A lysine near the end of a helix, just ahead of a glycine-containing turn, marks the binding site on the ATP-dependent Clp protease adapter protein ClpS 2 from Alphaproteobacteria. The binder is an antibody Fv with a heavy chain (HC) and a light chain (LC). Every structure and effect on binding described here comes from computation, not from experiment.

Target sequence: MPEITTKPRTKVKPQTERPKLYKVILINDDFTPREFVVTVLKGEFKLSEDQAHRIMITAHRRGVCVVAVFTKDVAETKATRATDAGKAKGYPLLFTTEPEE

Starting Fv sequences: VH: EVQLQESGPSLVKPSQTLSLTCSVTGDSVTSLGWSWIRKFPGNKLEYMGYINVDGNTGYHPSLKSRISITRDTSKNQHYLQLSSVTTEDTATYYCANVEGTYWGEGTLVTVSA VL: DIVLTQSPATLSVTPGDSVSLSCRASQSVKKQLHWYQQKSHESPRLLIKYAKIRVSGIPSRFSGSGSGTDFTLSINSVETEDFGMYFCQQALKFPYTFGGGTKLEIK

Here is the predicted structure of the unmutated complex.
């Protein structure tokens, strides 16, 4: 057979790189009121009451909890806004980001 | 617009208590967290402490035995008290919100016999 | 305490020059690093929060970058009103600390 393999003109579409995803992580602290943490989780991350409570409880028990996953810019923006919401009140509330994987 | 104004003595004798007032206009003193920062001769800045919206405080460890930050909601003011001052407490004192977006004009306090 | 080391201590420039000011932390502060300007006889003014977010009302010639331990404040085309002191501040771990400052002065 000739060495020419018509690799099927397969419908190999140009591969677009998927954006890298980042976790937003709530870091537990013992000073920010629980109701305030839930309020921030619901408002900034559009979580239900039940989701927000579960995240808050998990962070309390385990020290940290993944809140959500977004592209880098979105994750960093939301983590910053959520952290700012606590800072405005003088709370040490902290949301961080890290790559998913 | 939120505005902050420090007031208090410009001269304090060693061993006395330094007392400063920060008057807040344009927002309630209970709506934000507030902090005190001082600037020593030589341009060194020190974050002294804060009071949050619940009235809980955090103090720089080196000041913890001598510092008190309080507030009065009826006067819309917050306060710094620093006891047992020495000449090393000579500095310009600023009040600010915790986010650092609002600052008073600062007041120079000299500790001298 | 987290020590912030700013360099250079003094930077002499002509208006129109572009400059970079460095802040290095003794341990990671993640992105919890803020930049302040303080001109003579004025209060500090917050320029950049969270390493790179310009505060409302701050001219676009100011920008910040970095994360972890190494941070930079850049001023593109310095204007005469920019001369003064610049401080970085970490807000990750209390007590919050400031760098020693960089003085930006006219050549």
């Amino acid at each position: 057979m000739p060495e020419i393999t018509t690799k099927p003109r397969t419908k190999v579409k140009p591969q677009t790189e998927r954006p890298k995803l980042y976790k937003v992580i709530l870091i537990n602290d013992d000073f920010t009121p629980r109701e305030f943490v839930v309020t921030v989780l619901k408002g900034e991350f559009k979580l239900s009451e039940d989701q927000a409570h579960r995240i808050m409880i998990t962070a309390h028990r385990r020290g940290v909890c993944v809140v959500a996953v977004f592209t880098k810019d979105v994750a960093e923006t939301k983590a910053t806004r959520a952290t700012d919401a606590g800072k405005a009140k003088g709370y040490p509330l902290l949301f961080t980001t890290e790559p998913e994987e | 617009e939120v505005q902050l104004q420090e007031s208090g003595p410009s001269l304090v004798k060693p061993s006395q208590t330094l007392s400063l007032t920060c008057s807040v206009t344009g927002d309630s003193v209970t709506s934000l967290g507030w902090s005190w920062i001082r600037k020593f001769p030589g341009n060194k800045l020190e974050y002294m402490g804060y009071i949050n919206v619940d009235g809980n405080t955090g103090y720089h460890p080196s000041l913890k035995s001598r510092i008190s930050i309080t507030r009065d909601t009826s006067k819309n003011q917050h306060y710094l008290q620093l006891s047992s001052v020495t000449t090393e407490d000579t500095a310009t004192y600023y009040c600010a919100n915790v986010e650092g977006t609002y600052w008073g004009e600062g007041t120079l306090v000299t500790v001298s016999a | 305490d987290i020590v912030l080391t700013q360099s250079p201590a003094t930077l002499s420039v002509t208006p129109g020059d572009s400059v970079s000011l460095s802040c290095r932390a003794s341990q990671s502060v993640k992105k919890q690093l803020h930049w302040y300007q303080q001109k003579s006889h004025e209060s500090p003014r917050l320029l950049i929060k969270y390493a790179k977010i310009r505060v409302s009302g701050i001219p676009s010639r100011f920008s910040g970058s970095g994360s972890g331990t190494d941070f930079t404040l850049s001023i593109n085309s310095v204007e005469t009103e920019d001369f003064g002191m610049y401080f970085c501040q970490q807000a990750l771990k209390f007590p919050y600390t400031f760098g020693g400052g960089t003085k930006l002065e006219i050549k």

Numbering is sequential along each chain, not by an antibody scheme. Binder residues carry the prefix HC or LC, and all others belong to the target. The site comprises helical residues E76, T80, T83, D84, K87, A88 and K89, loop residues P33, G90, Y91 and L94, and strand residue T96. Each variant makes one swap in the parent, the best design up to that point, and is compared with it.

## Variant 1: HC position 52

Once N to Y at position 52 is in the HC, predicted affinity is far lower. In the parent, this CDR-H2 asparagine rests against G90 and Y91. With tyrosine, the complex cannot be modelled reliably, which suggests that the ring is too large for the space beside the turn. The asparagine stays.

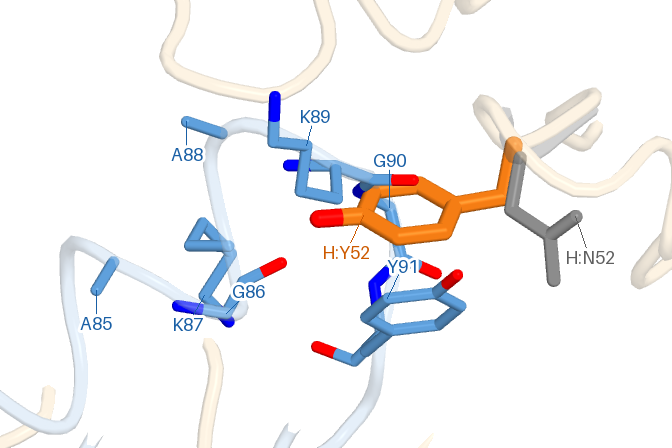
The swap N to Y at HC position 52, laid onto the parent's pose near K89, G90 and Y91, with the old side chain gray, the new one orange and target residues blue. The close-ups each come from a single predicted structure, whose polar contacts are dashed; the text follows the consensus of the predictions, so the two can differ.

## Variant 2: HC position 50

For Y to Q at position 50 of the HC, the prediction is that binding goes up. The CDR-H2 tyrosine only grazes G90, whereas glutamine hydrogen-bonds to its backbone. Glycine has no side chain to grip, so a flexible amide that reaches the main chain plausibly suits it better. Elsewhere, LC H34 gains a hydrogen bond to K87, and LC A91 loses its backbone hydrogen bond to that lysine. This variant becomes the parent.

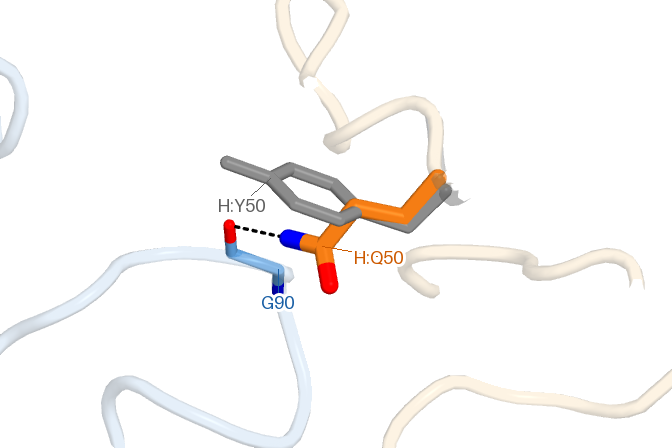
The swap Y to Q at HC position 50, shown with G90.

## Variant 3: HC position 33

Comparing G to E at position 33 of the HC with the parent, predicted binding favors the parent by a wide margin. This CDR-H1 glycine makes a backbone-to-backbone hydrogen bond with A88, and the variant has no dependable bound structure. So close an approach between main chains probably leaves no room for glutamate.

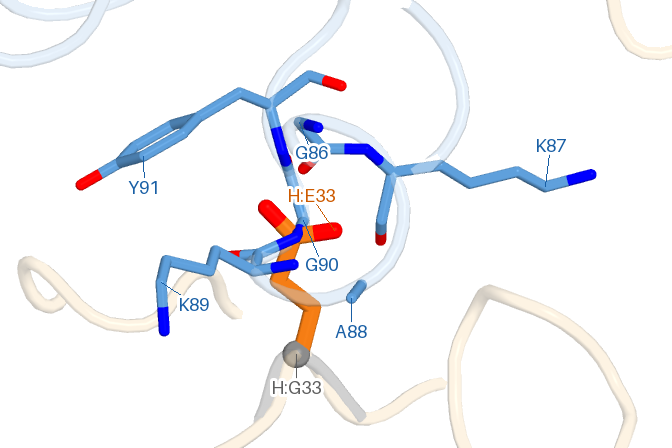
The swap G to E at HC position 33, laid onto the parent's pose near K87, A88 and K89.

## Variant 4: LC position 91

With A to S at position 91 in the LC, affinity is expected to be higher. In the current parent, this CDR-L3 alanine has only marginal contact with K87, while serine forms a hydrogen bond with it. The hydroxyl appears to give the lysine a polar partner at little cost in space. The swap is carried forward.

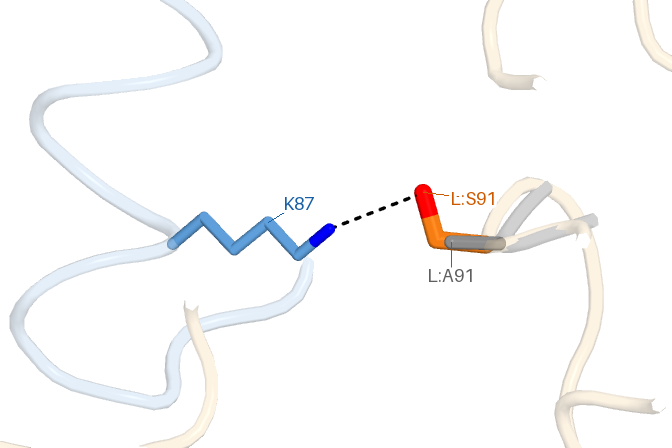
The swap A to S at LC position 91, shown with K87.

## Variant 5: LC position 50

The computed call for Y to I at position 50 of the LC is that binding falls sharply. This CDR-L2 tyrosine lies along the helix over T80, T83 and D84 and hydrogen-bonds to D84. Isoleucine has neither the flat ring nor the hydroxyl, a likely reason why its placement on the target is uncertain. The parent stands.

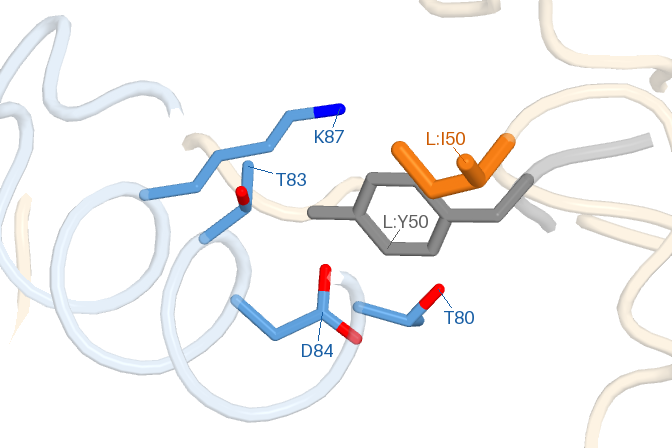
The swap Y to I at LC position 50, shown with T80, T83, D84 and K87.

## Variant 6: HC position 54

Set against the parent, D to A at position 54 of the HC is roughly a tie in predicted binding. The CDR-H2 aspartate touches Y91 and hydrogen-bonds to it, while alanine only brushes it. That bond seems to add little, perhaps because water can satisfy both partners about as well. The swap is not adopted.

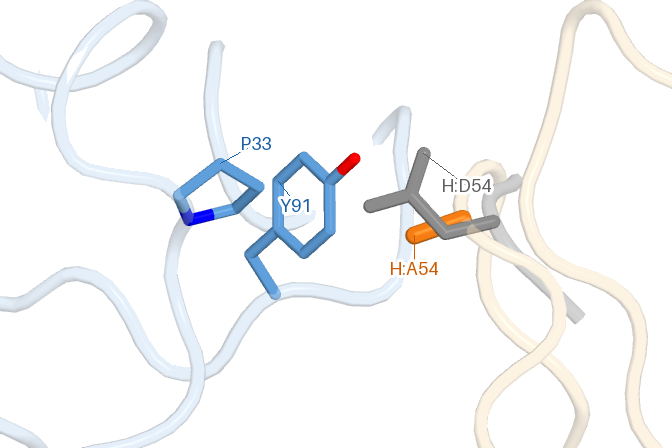
The swap D to A at HC position 54, shown with P33 and Y91.

## Variant 7: LC position 50

Once the LC carries Y to L at position 50, modelled affinity is much lower. No trustworthy complex emerges to replace the tyrosine's contacts with T80, T83 and D84. Leucine branches farther from the backbone than isoleucine yet fares no better, suggesting that hydrophobic bulk alone does not suit this polar helix face.

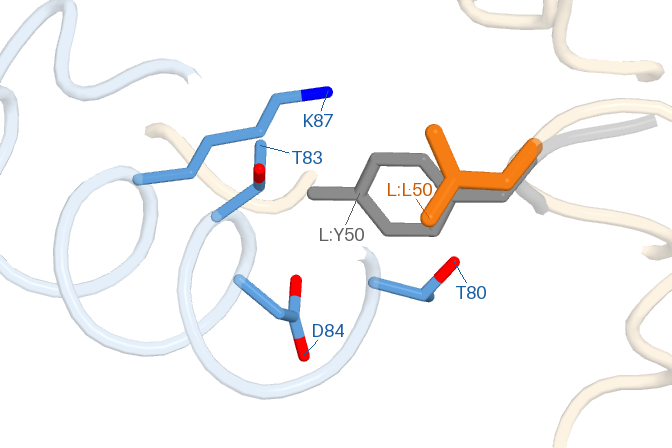
The swap Y to L at LC position 50, laid onto the parent's pose near T80, T83 and D84.

## Variant 8: HC position 52

For N to T at position 52 of the HC, the forecast is that binding goes down. Threonine sits against G90 and Y91 just as asparagine does, so the contacts do not explain the loss. Its milder penalty relative to tyrosine is consistent with a space that takes only compact side chains. The asparagine is kept.

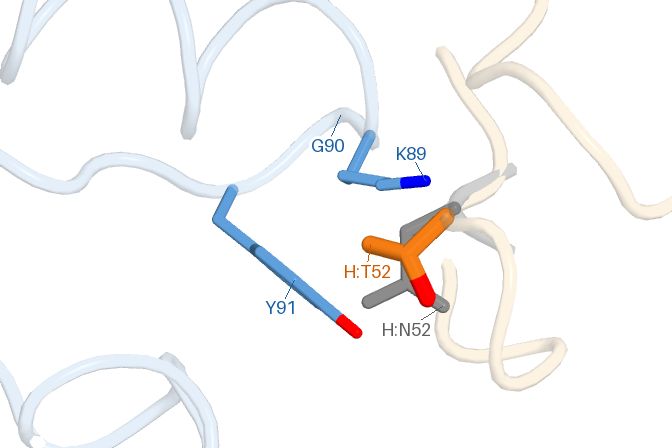
The swap N to T at HC position 52, shown with K89, G90 and Y91.

## Variant 9: HC position 99

Between E to K at position 99 of the HC and the parent, the predicted advantage in binding goes to the variant. The CDR-H3 glutamate leans on K87 and A88 but puts a negative charge near D84. Lysine keeps both contacts, adds one with D84 and forms a salt bridge to it. Turning repulsion into attraction is the likely source of the gain, and this variant becomes the parent.

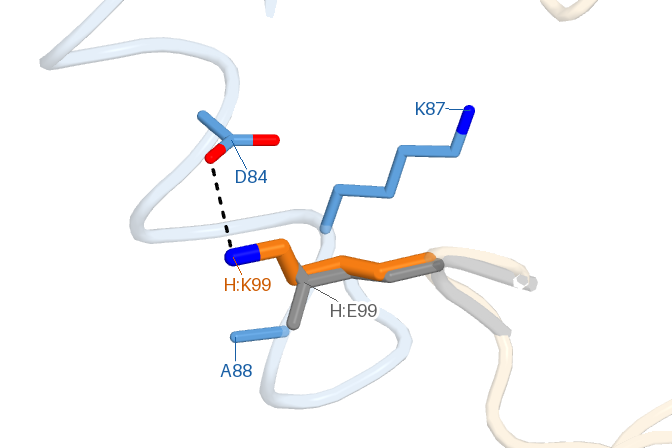
The swap E to K at HC position 99, shown with D84, K87 and A88.

## Variant 10: LC position 32

With Q to A at position 32 in the LC, computed affinity is lower. The CDR-L1 glutamine rests against L94, whereas alanine makes no persistent contact with the target. A methyl group is apparently too short to cover the leucine, so the glutamine stays.

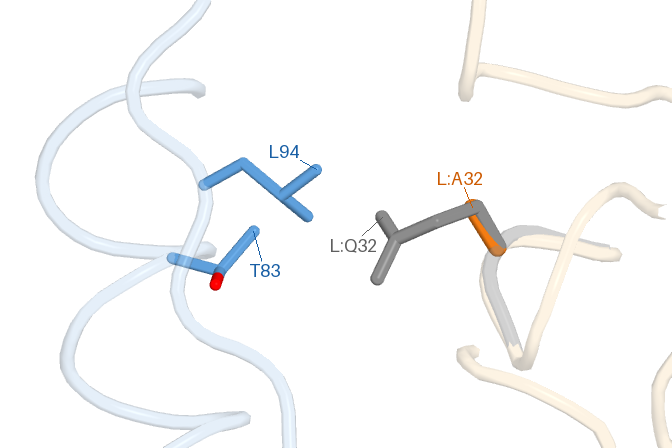
The swap Q to A at LC position 32, shown with T83 and L94.

## Variant 11: HC position 33

The prediction for G to S at position 33 of the HC is that binding drops steeply. The parent's backbone hydrogen bond to A88 gives way to a complex too uncertain to interpret. Serine is small and uncharged, so the problem at this position probably goes beyond glutamate's length or charge.

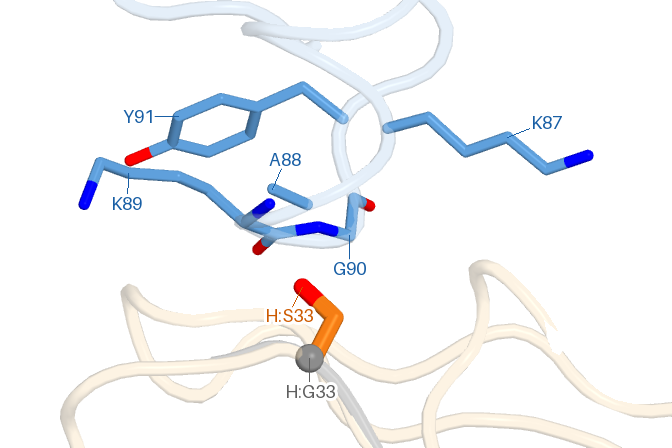
The swap G to S at HC position 33, laid onto the parent's pose near A88, K89 and G90.

## Variant 12: LC position 91

Comparing S to R at position 91 of the LC with the parent, modelled binding favors the parent. Serine hydrogen-bonds to K87, but arginine hardly reaches it. LC H34 also loses its hydrogen bond to K87, and a new contact between LC Y96 and the lysine does not compensate. A long cation beside another cation plausibly disrupts this polar arrangement.

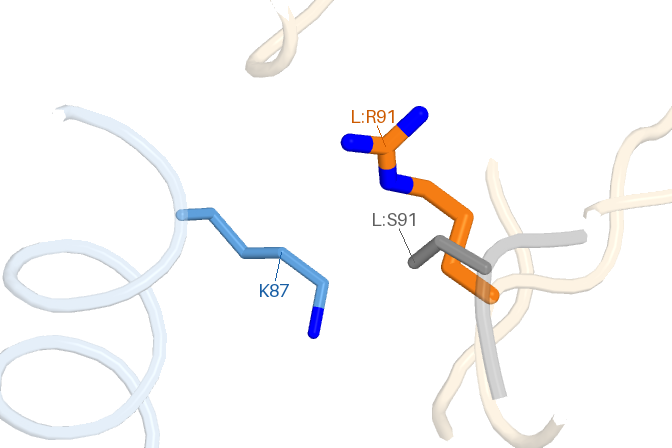
The swap S to R at LC position 91, shown with K87.

## Variant 13: LC position 50

Once Y to S at position 50 is in the LC, expected affinity is lower. Serine only skims T80, giving up the tyrosine's contacts with T83 and D84, hydrogen bond included. The salt bridge from HC K99 to D84 disappears too, hinting that the ring helps organize its neighbors. The penalty is smaller than with isoleucine or leucine, but the tyrosine remains.

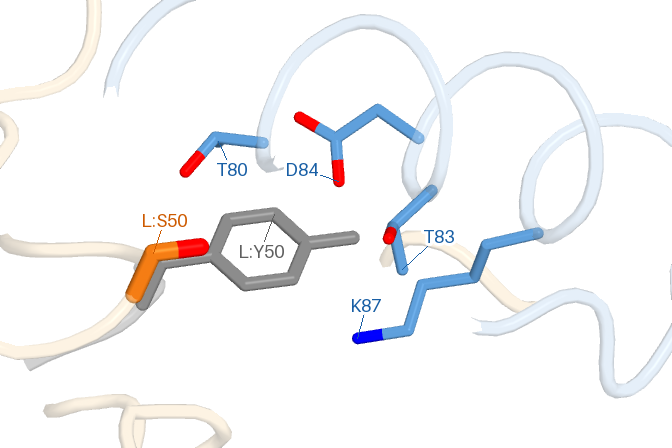
The swap Y to S at LC position 50, shown with T80, T83, D84 and K87.

## Variant 14: HC position 54

For D to F at position 54 of the HC, the computed result is that binding is far down. Aspartate hydrogen-bonds to Y91, while the phenylalanine variant finds no credible binding arrangement. Because alanine gives up the same bond at little predicted cost, the bulk of the ring is the likelier cause. The parent is unchanged.

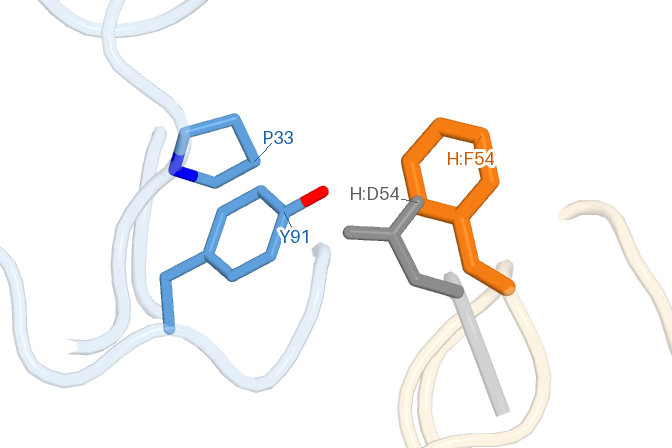
The swap D to F at HC position 54, laid onto the parent's pose near P33 and Y91.

## Variant 15: LC position 50

Set against the parent, Y to R at position 50 of the LC is at a large disadvantage in predicted binding. Arginine could in principle pair with D84, but no reliable complex forms in the model. Taken together, the swaps here suggest that the helix face needs tyrosine's combination of a flat ring and a well-placed hydroxyl.

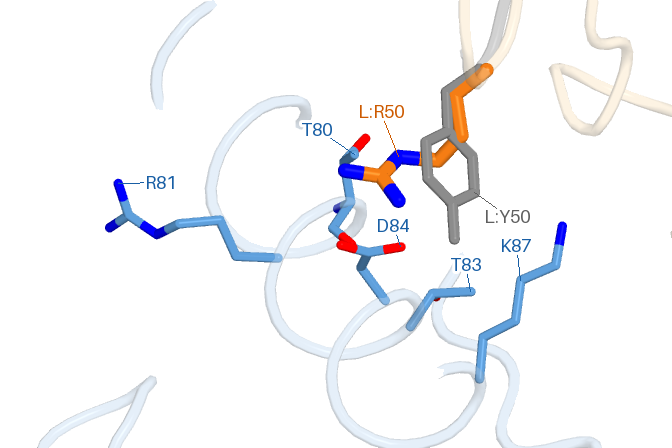
The swap Y to R at LC position 50, laid onto the parent's pose near T80, R81, T83 and D84.

## Variant 16: HC position 33

With G to H at position 33 in the HC, predicted affinity is far lower. As with glutamate and serine, the bound structure is unresolved. The simplest inference is that the backbone bond to A88 depends on glycine's lack of a side chain, its conformational freedom, or both. The glycine stays.

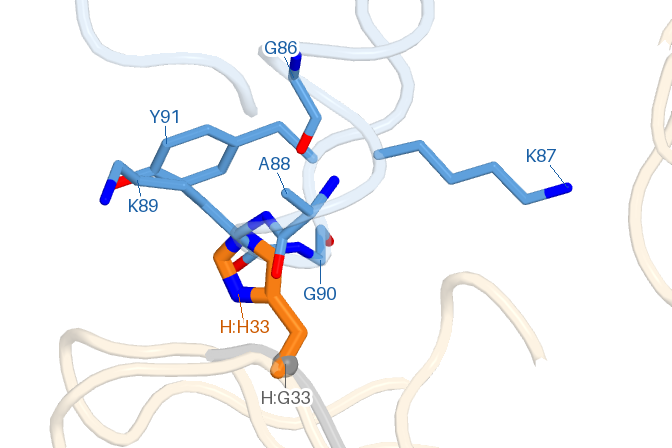
The swap G to H at HC position 33, laid onto the parent's pose near K87, A88 and K89.

## Variant 17: LC position 92

The modelled call for L to D at position 92 of the LC is that binding goes down. In the parent, this CDR-L3 leucine makes a hydrophobic contact with L94. Aspartate scarcely meets L94, and although LC K30 now touches it, a carboxylate is probably a poor neighbor for this nonpolar side chain. The leucine is retained.

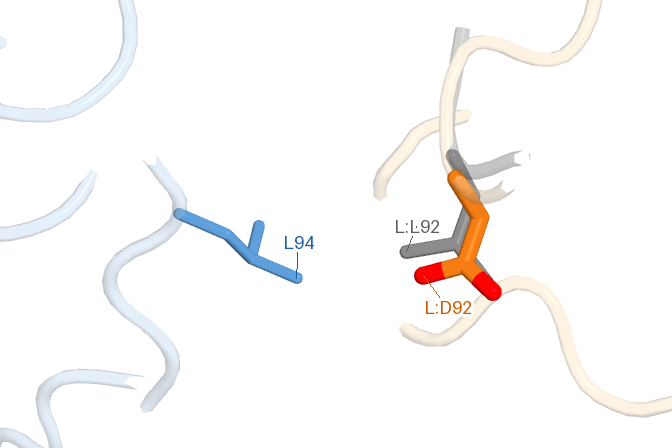
The swap L to D at LC position 92, shown with L94.

## Variant 18: HC position 53

Between V to Y at position 53 of the HC and the parent, predicted binding is about even. In CDR-H2, tyrosine keeps valine's contact and backbone-to-backbone hydrogen bond with K89 but loses its contact with Y91. HC S31 gains a backbone hydrogen bond to K89 as HC D54 loses its bond to Y91, and LC K30 replaces LC L92 against L94. These changes appear to offset one another, and the swap is not adopted.

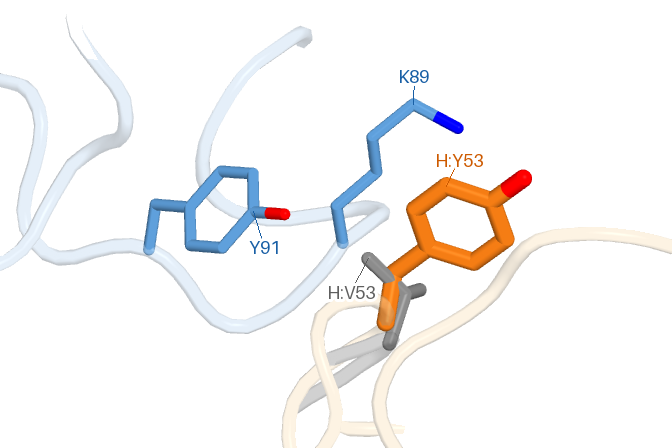
The swap V to Y at HC position 53, shown with K89 and Y91.

## The final design and what the site favors

The best design is variant 9, which combines Y to Q at HC position 50, A to S at LC position 91 and E to K at HC position 99. Its predicted binding is far better than that of the starting Fv, and its interface is modelled with confidence.

Final Fv sequences: VH: EVQLQESGPSLVKPSQTLSLTCSVTGDSVTSLGWSWIRKFPGNKLEYMGQINVDGNTGYHPSLKSRISITRDTSKNQHYLQLSSVTTEDTATYYCANVKGTYWGEGTLVTVSA VL: DIVLTQSPATLSVTPGDSVSLSCRASQSVKKQLHWYQQKSHESPRLLIKYAKIRVSGIPSRFSGSGSGTDFTLSINSVETEDFGMYFCQQSLKFPYTFGGGTKLEIK

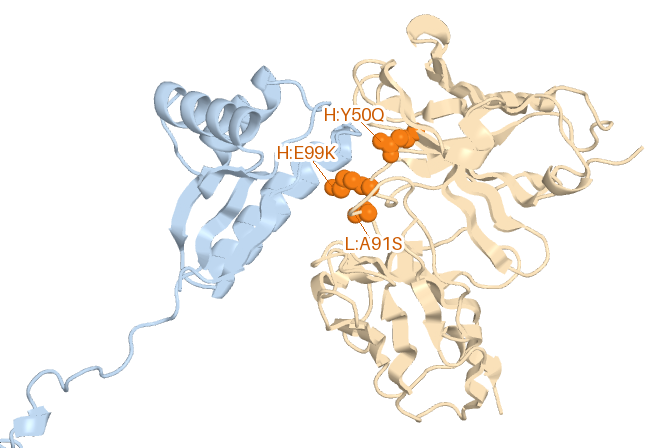
The whole final complex, with the target pale blue, the binder pale orange and side chains that differ from the start as orange spheres.

Along the helix, the predictions favor tyrosine at LC position 50, covering T80, T83 and D84, and lysine at HC position 99 to pair with D84. Salt bridges from LC K49 to D84 and from LC K52 to E76 fit the same charge pattern, though neither is tested by a swap. K87 is best served by a small, neutral hydrogen-bonding partner, serine at LC position 91, alongside LC H34.

From A88 to Y91, the predictions favor close engagement of the target's backbone: glycine at HC position 33 for A88, the main chain of HC position 53 for K89, and glutamine at HC position 50 for G90. Asparagine is preferred at HC position 52, while HC position 53 accepts valine or tyrosine and HC position 54 accepts aspartate or alanine. L94 is best covered by glutamine at LC position 32 and leucine at LC position 92.

The predictions argue against adding a side chain at HC position 33, placing aromatic rings at HC positions 52 or 54, and replacing the tyrosine at LC position 50. They also disfavor like charges beside D84 or K87, and short or acidic side chains facing L94.